# Editing a minibinder against a bacterial glycerophosphodiester phosphodiesterase

Target sequence: MLLIEHRVNTLEHLQRVPPERGIEVDVRDYDGDLRLVHDPFQGGERLEDLLAAYHHALLIFNVKCDGLEGRIMELAAKYNIRDYFFLDLANPTLVNLARRGVRQVAVRYSEFEPLEFALAFAGQAEWVWVDCFTHLPLTPEIYRCLAEHFKICLVSPELQKHPRDWIQSFRRQLCEMPVDAVCTDYCEEWLK

Starting binder: SEEEYKEELEKLEEEYRPKAIEIFKKIREADGKDDEKFYKELEAQKNLKYNFLGKLSEVKEKYQ

Modelled complex:
Amino acid sequence: MLLIEHRVNTLEHLQRVPPERGIEVDVRDYDGDLRLVHDPFQGGERLEDLLAAYHHALLIFNVKCDGLEGRIMELAAKYNIRDYFFLDLANPTLVNLARRGVRQVAVRYSEFEPLEFALAFAGQAEWVWVDCFTHLPLTPEIYRCLAEHFKICLVSPELQKHPRDWIQSFRRQLCEMPVDAVCTDYCEEWLK
Amino acid sequence: SEEEYKEELEKLEEEYRPKAIEIFKKIREADGKDDEKFYKELEAQKNLKYNFLGKLSEVKEKYQ
Repeated sequence: MLLIEHRVNTLEHLQRVPPERGIEVDVRDYDGDLRLVHDPFQGGERLEDLLAAYHHALLIFNVKCDGLEGRIMELAAKYNIRDYFFLDLANPTLVNLARRGVRQVAVRYSEFEPLEFALAFAGQAEWVWVDCFTHLPLTPEIYRCLAEHFKICLVSPELQKHPRDWIQSFRRQLCEMPVDAVCTDYCEEWLK
Repeated sequence: SEEEYKEELEKLEEEYRPKAIEIFKKIREADGKDDEKFYKELEAQKNLKYNFLGKLSEVKEKYQ
């Protein structure tokens, strides 16, 4: 299982991430440039500067503004970064990219985004992003259906502001459902 | 309490899940058949999600 550090939006943070881990970053357009910032109307460090220093296992782009995906893919190609995917795409953008053969996208599954919607992108999207708004939405049956078609990246419960001790509850529930990656603020909680 | 938190989350799920499933069915029916309806329902799905996340944030703030 690959551990993904959540919200690695600065070069200082990137340098503390072990290279065997992945990272998740938030990307916006600001001042005509791609910036690393979660919230709107704020400046941040340049995406390109982070990519120039990137030597990690997987890069997840949380694209906060529609239409940045082409520019991000060009930068990724410039720095020979091939293991990445986009998450939180607006549905029209997701459909358009998938129809164009871009596989580096994640569909969503959660308590509110039904399994059938994710399965409509089987063979097109490489990843499923499993979000946990109220509980862990994976059962053994749902897990098997998703794992047949996608690599699974799970959202750790604290990213939805649930108590940190829910991580150990999730790990117990996932005993027979190994996911491919987990995005978390607490990678160490997922190791032990 | 955590029990009250989980109860509030369950109420939100019960309210919003049927609406999400209904929109998904409309998306499936329109896909490949009616592009205007397909993108209209995708927009409705985005709006439902945004409304839900706002309500979810209110619950999380109450119990933090």

Every structure and binding outcome here is a computed prediction, not a measurement.

## Step 1: I21F and F38L

Binder Ile21 has no steady partner, while Phe38 rests against target Val95. What happens when the ring moves from position 38 to 21?

Prediction: The variant is predicted to bind much more tightly and becomes the working design. Phe21 settles against target Phe112 and Pro114, probably burying enough nonpolar surface to outweigh contacts lost at Val95, Asn91 and Arg99.

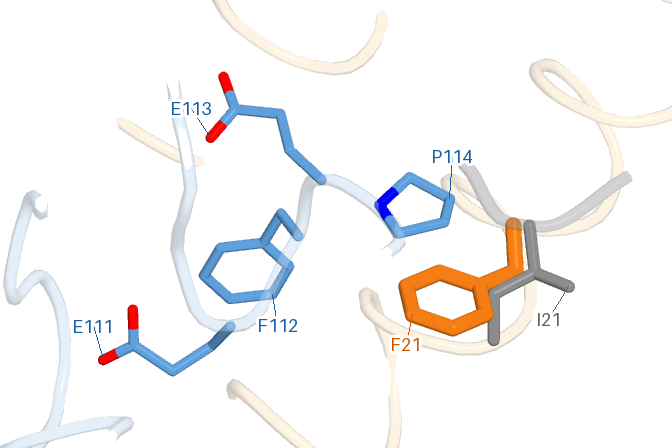
I21F near target Phe112 and Pro114, with the old side chain gray, the new one orange and target residues blue. Each close-up shows one of several predicted models, with close polar atoms joined by dashes; only those that persist from model to model count as bonds in the text.

## Step 2: K6M and E13K

Binder Lys6 touches target Trp166. Glu13 lies against target Glu111 and Phe112 and hydrogen-bonds to Thr134 and His135. How do methionine and a charge reversal fare?

Prediction: The modelled interaction gets weaker, and neither edit stays. Met6 still reaches Trp166, but Lys13 makes neither hydrogen bond, a possible cost in this setting.

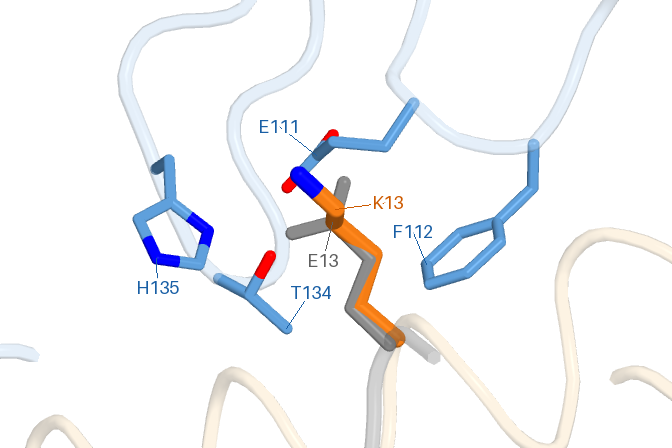
E13K beside target Glu111, Phe112, Thr134 and His135.

## Step 3: E2D, K6E, E13N and L56D

Binder Glu2 and Lys6 contact target Trp166, Glu13 bonds to Thr134 and His135, and Leu56 grazes Phe133. Do shorter polar side chains suit these sites?

Prediction: The predicted effect is strongly negative, so the edits are dropped. No reliable binding arrangement emerges, leaving no contacts to explain why.

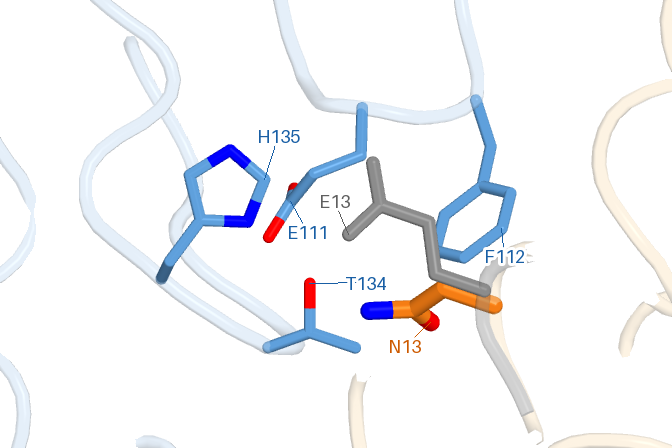
E13N overlaid on the earlier pose, near target Thr134 and His135.

## Step 4: L9V and K60R

Binder Leu9 touches target Thr134 and Trp166, while Lys60 bonds to the Gln160 backbone and leans on Lys161. What do two conservative swaps do?

Prediction: This pair comes out far behind in the prediction and is discarded. The model cannot place the binder with confidence. Valine's shorter reach and lower helix propensity might contribute.

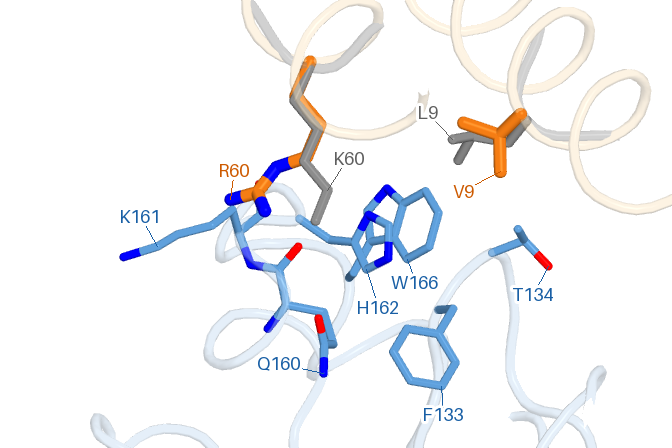
K60R and L9V overlaid on the earlier pose, near target Thr134, Gln160 and Trp166.

## Step 5: L9V, E13M and F21Y

Binder Leu9 and Glu13 both meet target Thr134, and Phe21 covers Phe112 and Pro114. How does this triple change along the first helix fare?

Prediction: It is predicted to bind far more weakly and is set aside. Again the placement is uncertain, making L9V a shared suspect, though it is never tested alone.

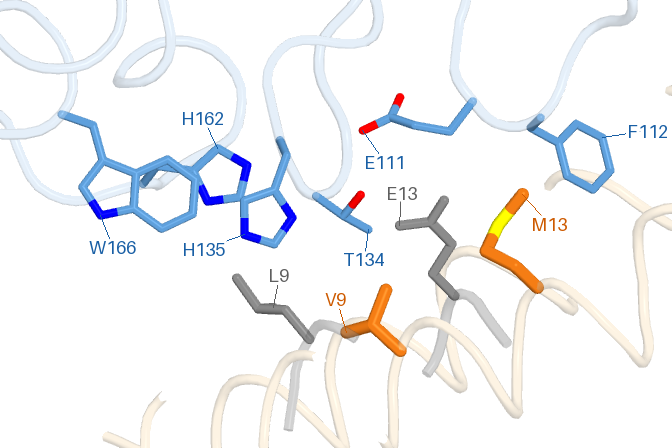
E13M and L9V near target Phe112, Thr134 and Trp166.

## Step 6: F21V and F24Y

Binder Phe21 and Phe24 share target Pro114, with the first also touching Phe112 and the second Glu113 and Phe117. What if one shrinks and the other gains a hydroxyl?

Prediction: The modelled interaction gets much weaker, and the working design stands. Tyr24 keeps its neighbors and adds a hydrogen bond to Glu113, but Val21 no longer reaches Phe112, the likelier problem.

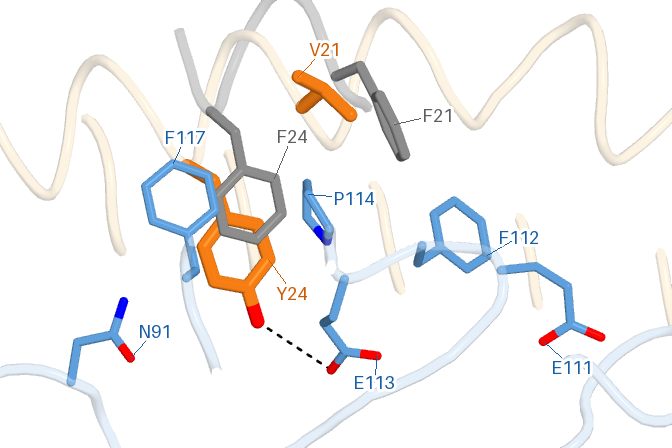
F24Y and F21V around target Phe112, Glu113, Pro114 and Phe117.

## Step 7: K49W and L53Y

Binder Lys49 sits near the positively charged target Arg108, and Leu53 touches Phe133. What do two aromatics do here?

Prediction: The pair is predicted to be beneficial and joins the working design. Trp49 lies against target Phe112, Glu113 and Phe133, while Tyr53 keeps the Phe133 contact. Trading charge repulsion for aromatic packing plausibly explains the gain.

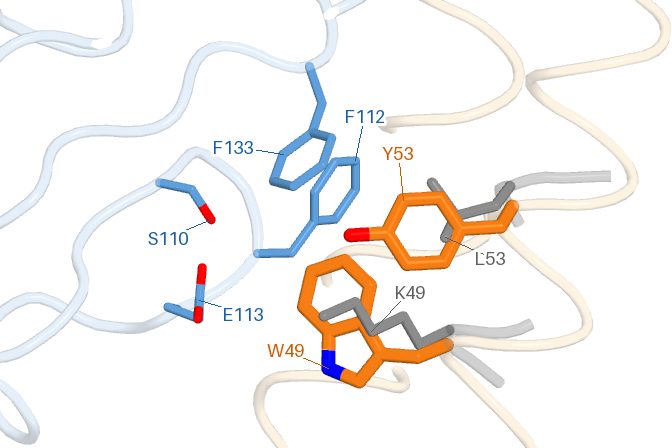
K49W and L53Y beside target Phe112, Glu113 and Phe133.

## Step 8: Y5W, K6I, F21Y and F24M

Binder Tyr5 bonds to target His162 and, like Lys6, touches Trp166. Phe21 and Phe24 cover Glu113 and Pro114. What follows from replacing all four?

Prediction: The predicted effect is sharply negative, and nothing carries forward. Without a dependable model of the complex, the cause stays open.

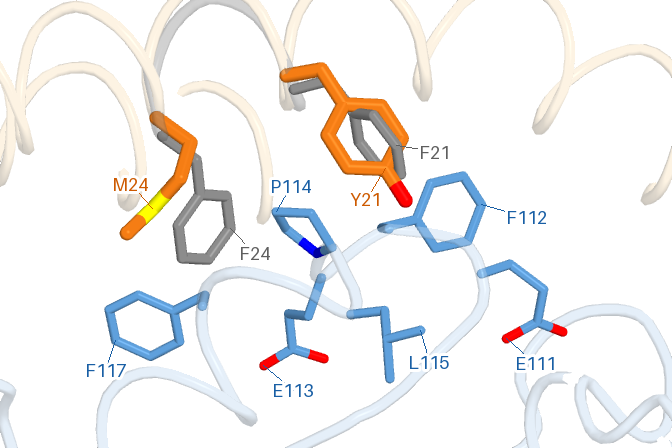
F24M and F21Y overlaid on the earlier pose, near target Phe112, Pro114 and Phe117.

## Step 9: F24Y, Y39F and K46D

Binder Phe24 contacts target Glu113, Pro114 and Phe117, whereas Tyr39 and Lys46 have no consistent partners. What do a relocated hydroxyl and a reversed charge bring?

Prediction: The variant comes out behind in the prediction and is not kept. Yet Phe39 meets target Pro92, Val95, Asn96 and Arg99, and Asp46 hydrogen-bonds to Asn91. Tyr24 loses Glu113 and a few other first-helix contacts slip, but the contacts do not clearly explain the result.

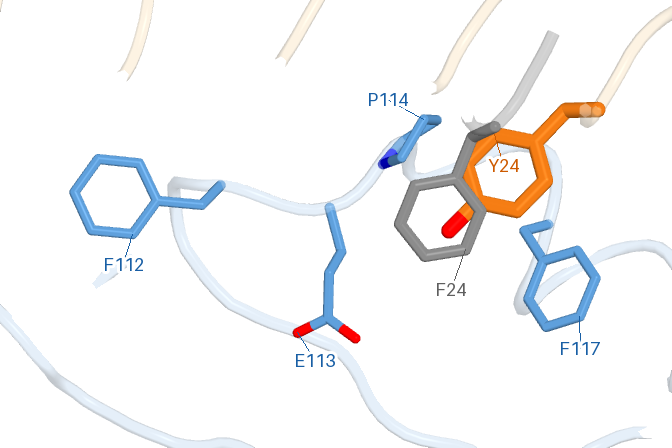
F24Y near target Glu113, Pro114 and Phe117.

## Step 10: E13K, W49Y, Y53L and K60R

Binder Glu13 bonds to target Thr134 and His135, Trp49 and Tyr53 flank Phe133, and Lys60 bonds to the Gln160 backbone. How does the interface take these four swaps?

Prediction: The variant is predicted to bind much more weakly and is dropped. The binder shifts, Tyr49 contacts target Arg108 instead, and Lys13 lacks both hydrogen bonds. Neither Tyr49 nor Leu53 holds Phe133, which probably matters.

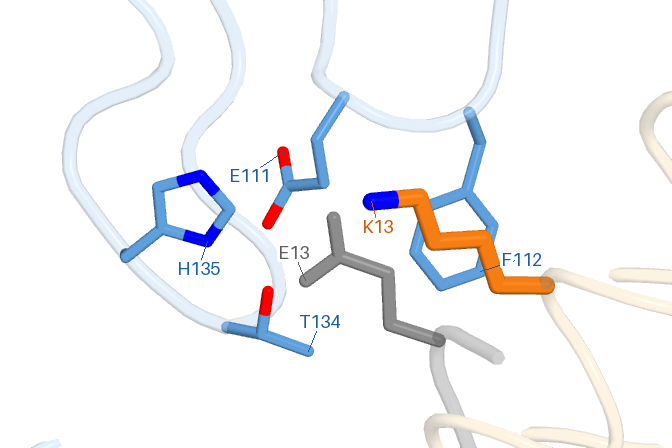
E13K with target Glu111, Phe112, Thr134 and His135.

## Step 11: E2M, Y5F, A20M and F24W

Binder Glu2 and Tyr5 hydrogen-bond to target Trp166 and His162 respectively. Ala20 touches Phe112, and Phe24 rests on Pro114 and Phe117. What does a greasier surface do?

Prediction: It is predicted to be highly deleterious, leaving the working design unchanged. Met20 and Trp24 find no new partners, while Met2 and Phe5 give up both hydrogen bonds, apparently without compensation.

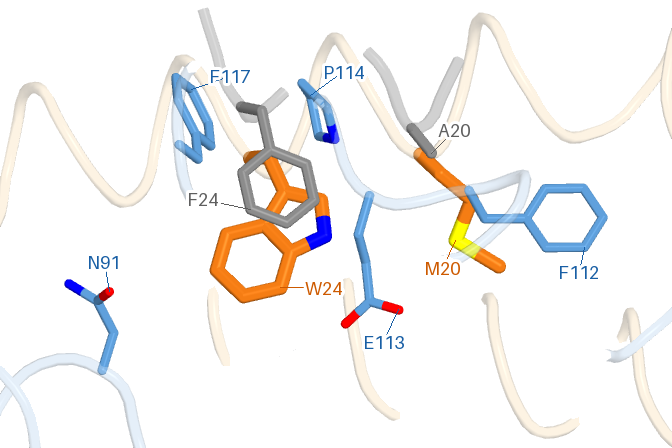
F24W and A20M beside target Phe112, Pro114 and Phe117.

## Step 12: Y5R, Y39F, K46D and K60H

Binder Tyr5 contacts target His162 and Trp166, and Lys60 meets Gln160 and Lys161. Tyr39 and Lys46 lack steady partners. How does this combination fare?

Prediction: The modelled interaction gets stronger, and all four edits are adopted. Arg5 and His60 preserve the hydrogen bonds to His162 and Gln160. Phe39 covers the target helix from Pro92 to Arg99, and Asp46 bonds to Asn91's backbone and side chain. Those two also appear in step 9, so any benefit seems to depend on accompanying edits.

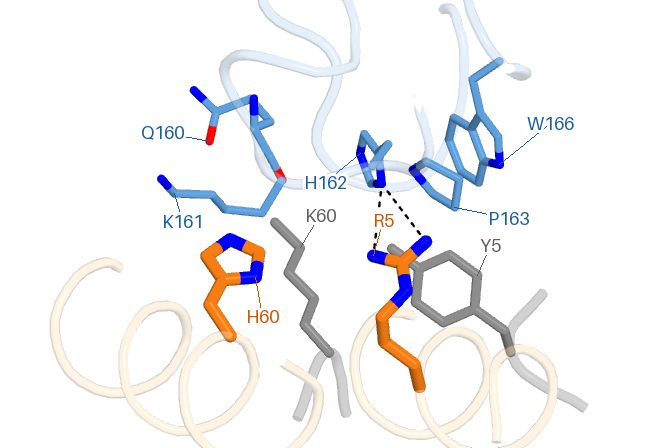
Y5R and K60H near target Gln160, Lys161, His162 and Trp166.

## Step 13: E13H, D31I, Q45T and D46N

Binder Glu13 bonds to target Thr134 but sits near the like-charged Glu111. Asp31 brushes Arg99, Gln45 brushes Asn91, and Asp46 bonds to Asn91. What does removing three acids do?

Prediction: The set is predicted to be neutral and is not adopted. His13 bonds to Glu111 instead of Thr134, and Thr45 bonds to Asn91 as Asn46 lets go. Gains and losses may cancel.

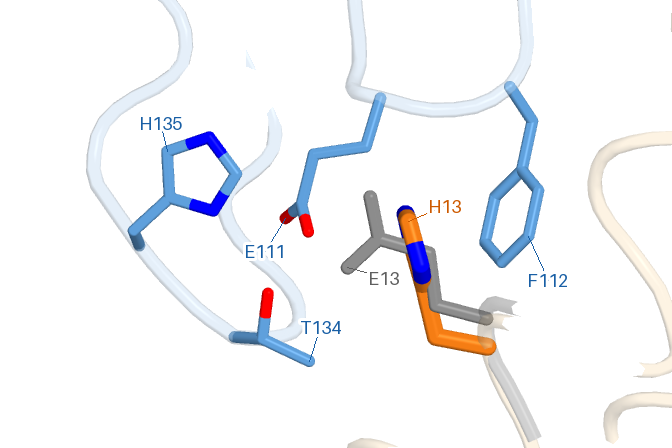
E13H near target Glu111, Phe112 and Thr134.

## Step 14: L9A, Y16E and L56M

Binder Leu9 lightly touches target Phe133, Thr134 and His162, while Tyr16 rests on Phe112 and Leu56 on Phe133. How much do these side chains matter?

Prediction: The variant falls far behind in the prediction and is discarded. Its position on the target is unresolved, though losing nonpolar bulk at 9 and 16 is a plausible cause.

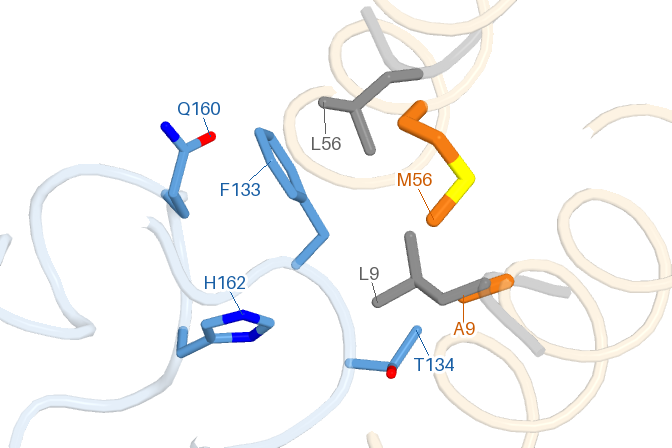
L56M and L9A overlaid on the earlier pose, near target Phe133, Thr134 and His162.

## Step 15: E10T, R17V and H60L

Binder Glu10 skims target Thr134, while Arg17 and His60 hydrogen-bond to the backbones of Glu111 and Gln160. What happens with less polar replacements?

Prediction: The predicted effect is negative, so the working design stays. Leu60 finds target Phe133, but Val17 only grazes Phe112. Neither side chain can hydrogen-bond, which may be the cost.

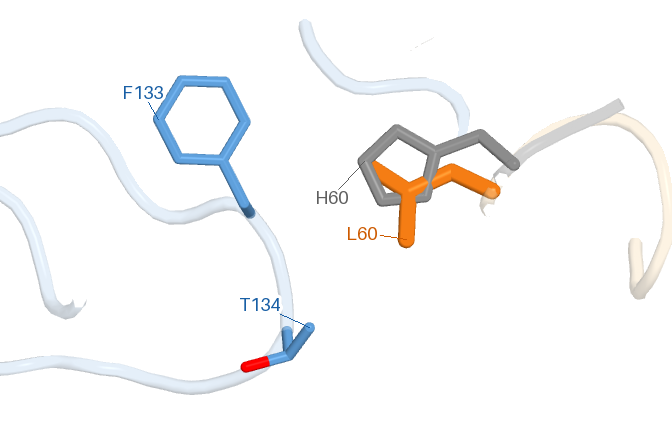
H60L near target Phe133 and Thr134, with the old binder overlaid on the new pose.

## Step 16: E13K, F24Y and R28L

Binder Glu13 sits close to target Glu111, Phe24 covers Pro114 and Phe117, and Arg28 hardly reaches Glu116. How do these edits work together?

Prediction: The variant is predicted to bind more tightly and becomes the working design. Lys13 forms a salt bridge with Glu111 and bonds to Thr134, both absent in steps 2 and 10. Tyr24 keeps its contacts, and Leu28 rests against Glu116. E13K and F24Y each appear in weaker variants, so context or R28L may make the difference.

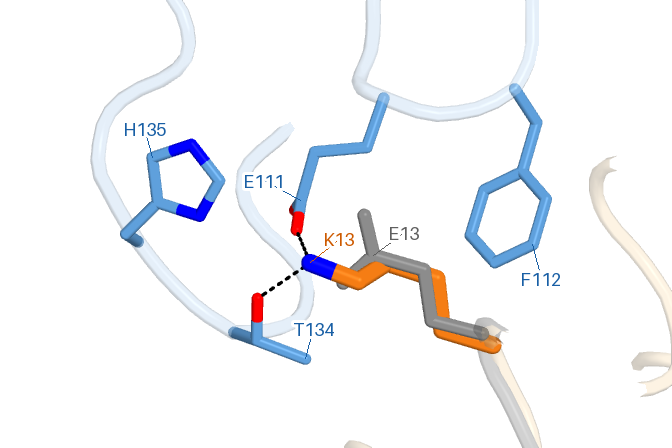
E13K among target Glu111, Phe112, Thr134 and His135.

## Step 17: L42V, D46K and W49Y

Binder Leu42 touches target Asn91, Pro92 and Val95, Asp46 bonds to Asn91, and Trp49 spans Arg108, Phe112 and Phe133. What do two smaller residues and a charge reversal do?

Prediction: The modelled interaction gets far weaker, and the edits are dropped. Val42 keeps only Pro92, Lys46 has no steady partner, and Tyr49 trades its packing for a hydrogen bond to target Glu113. The second helix probably loses much of its grip.

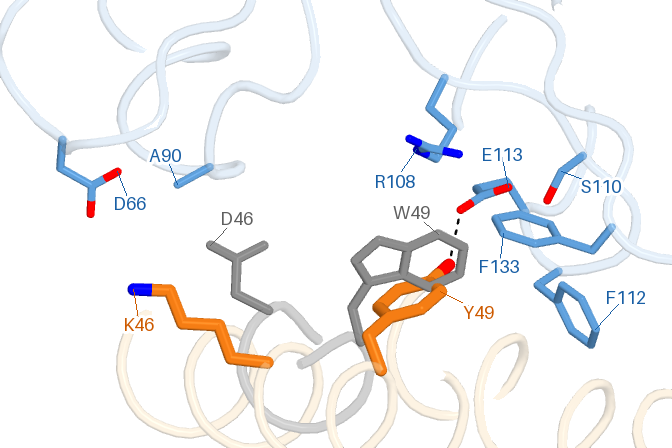
W49Y and D46K near target Ala90, Phe112, Glu113 and Phe133.

## What this target wants

The best design comes from step 16 and is predicted to bind much more tightly than the start: SEEERKEELEKLKEEYRPKAFEIYKKILEADGKDDEKLFKELEAQDNLWYNFYGKLSEVHEKYQ

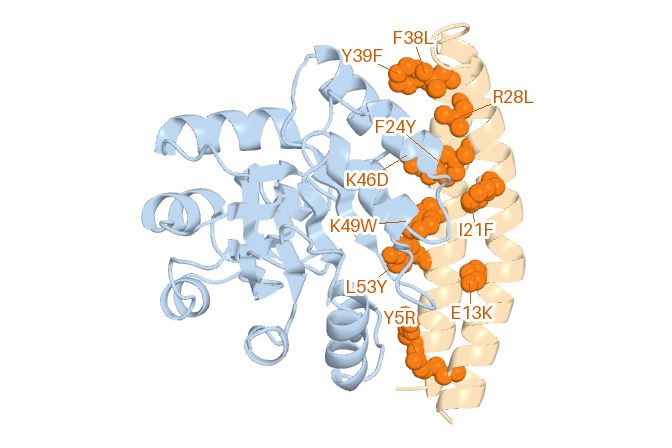
The final complex, with the target pale blue, the binder pale orange and changed side chains as orange spheres.

The predictions favor aromatic cover over target Phe112, Pro114, Phe117 and Phe133, supplied by binder Phe21, Tyr24, Trp49, Phe52 and Tyr53 alongside Leu56. Nonpolar Phe39 and Leu42 cover target Pro92 and Val95.

Around that core, they favor side chains that can hydrogen-bond: binder Arg5 to target His162, Arg17 to the Glu111 backbone, Asp46 to Asn91 and His60 to the Gln160 backbone. Binder Lys13 appears useful where it can pair with target Glu111.

They disfavor shrinking binder Leu9, Phe21 or Trp49, placing a positive charge near target Arg108, and trading those hydrogen bonds for nonpolar side chains. Because every step combines edits, these single-position preferences remain inferences.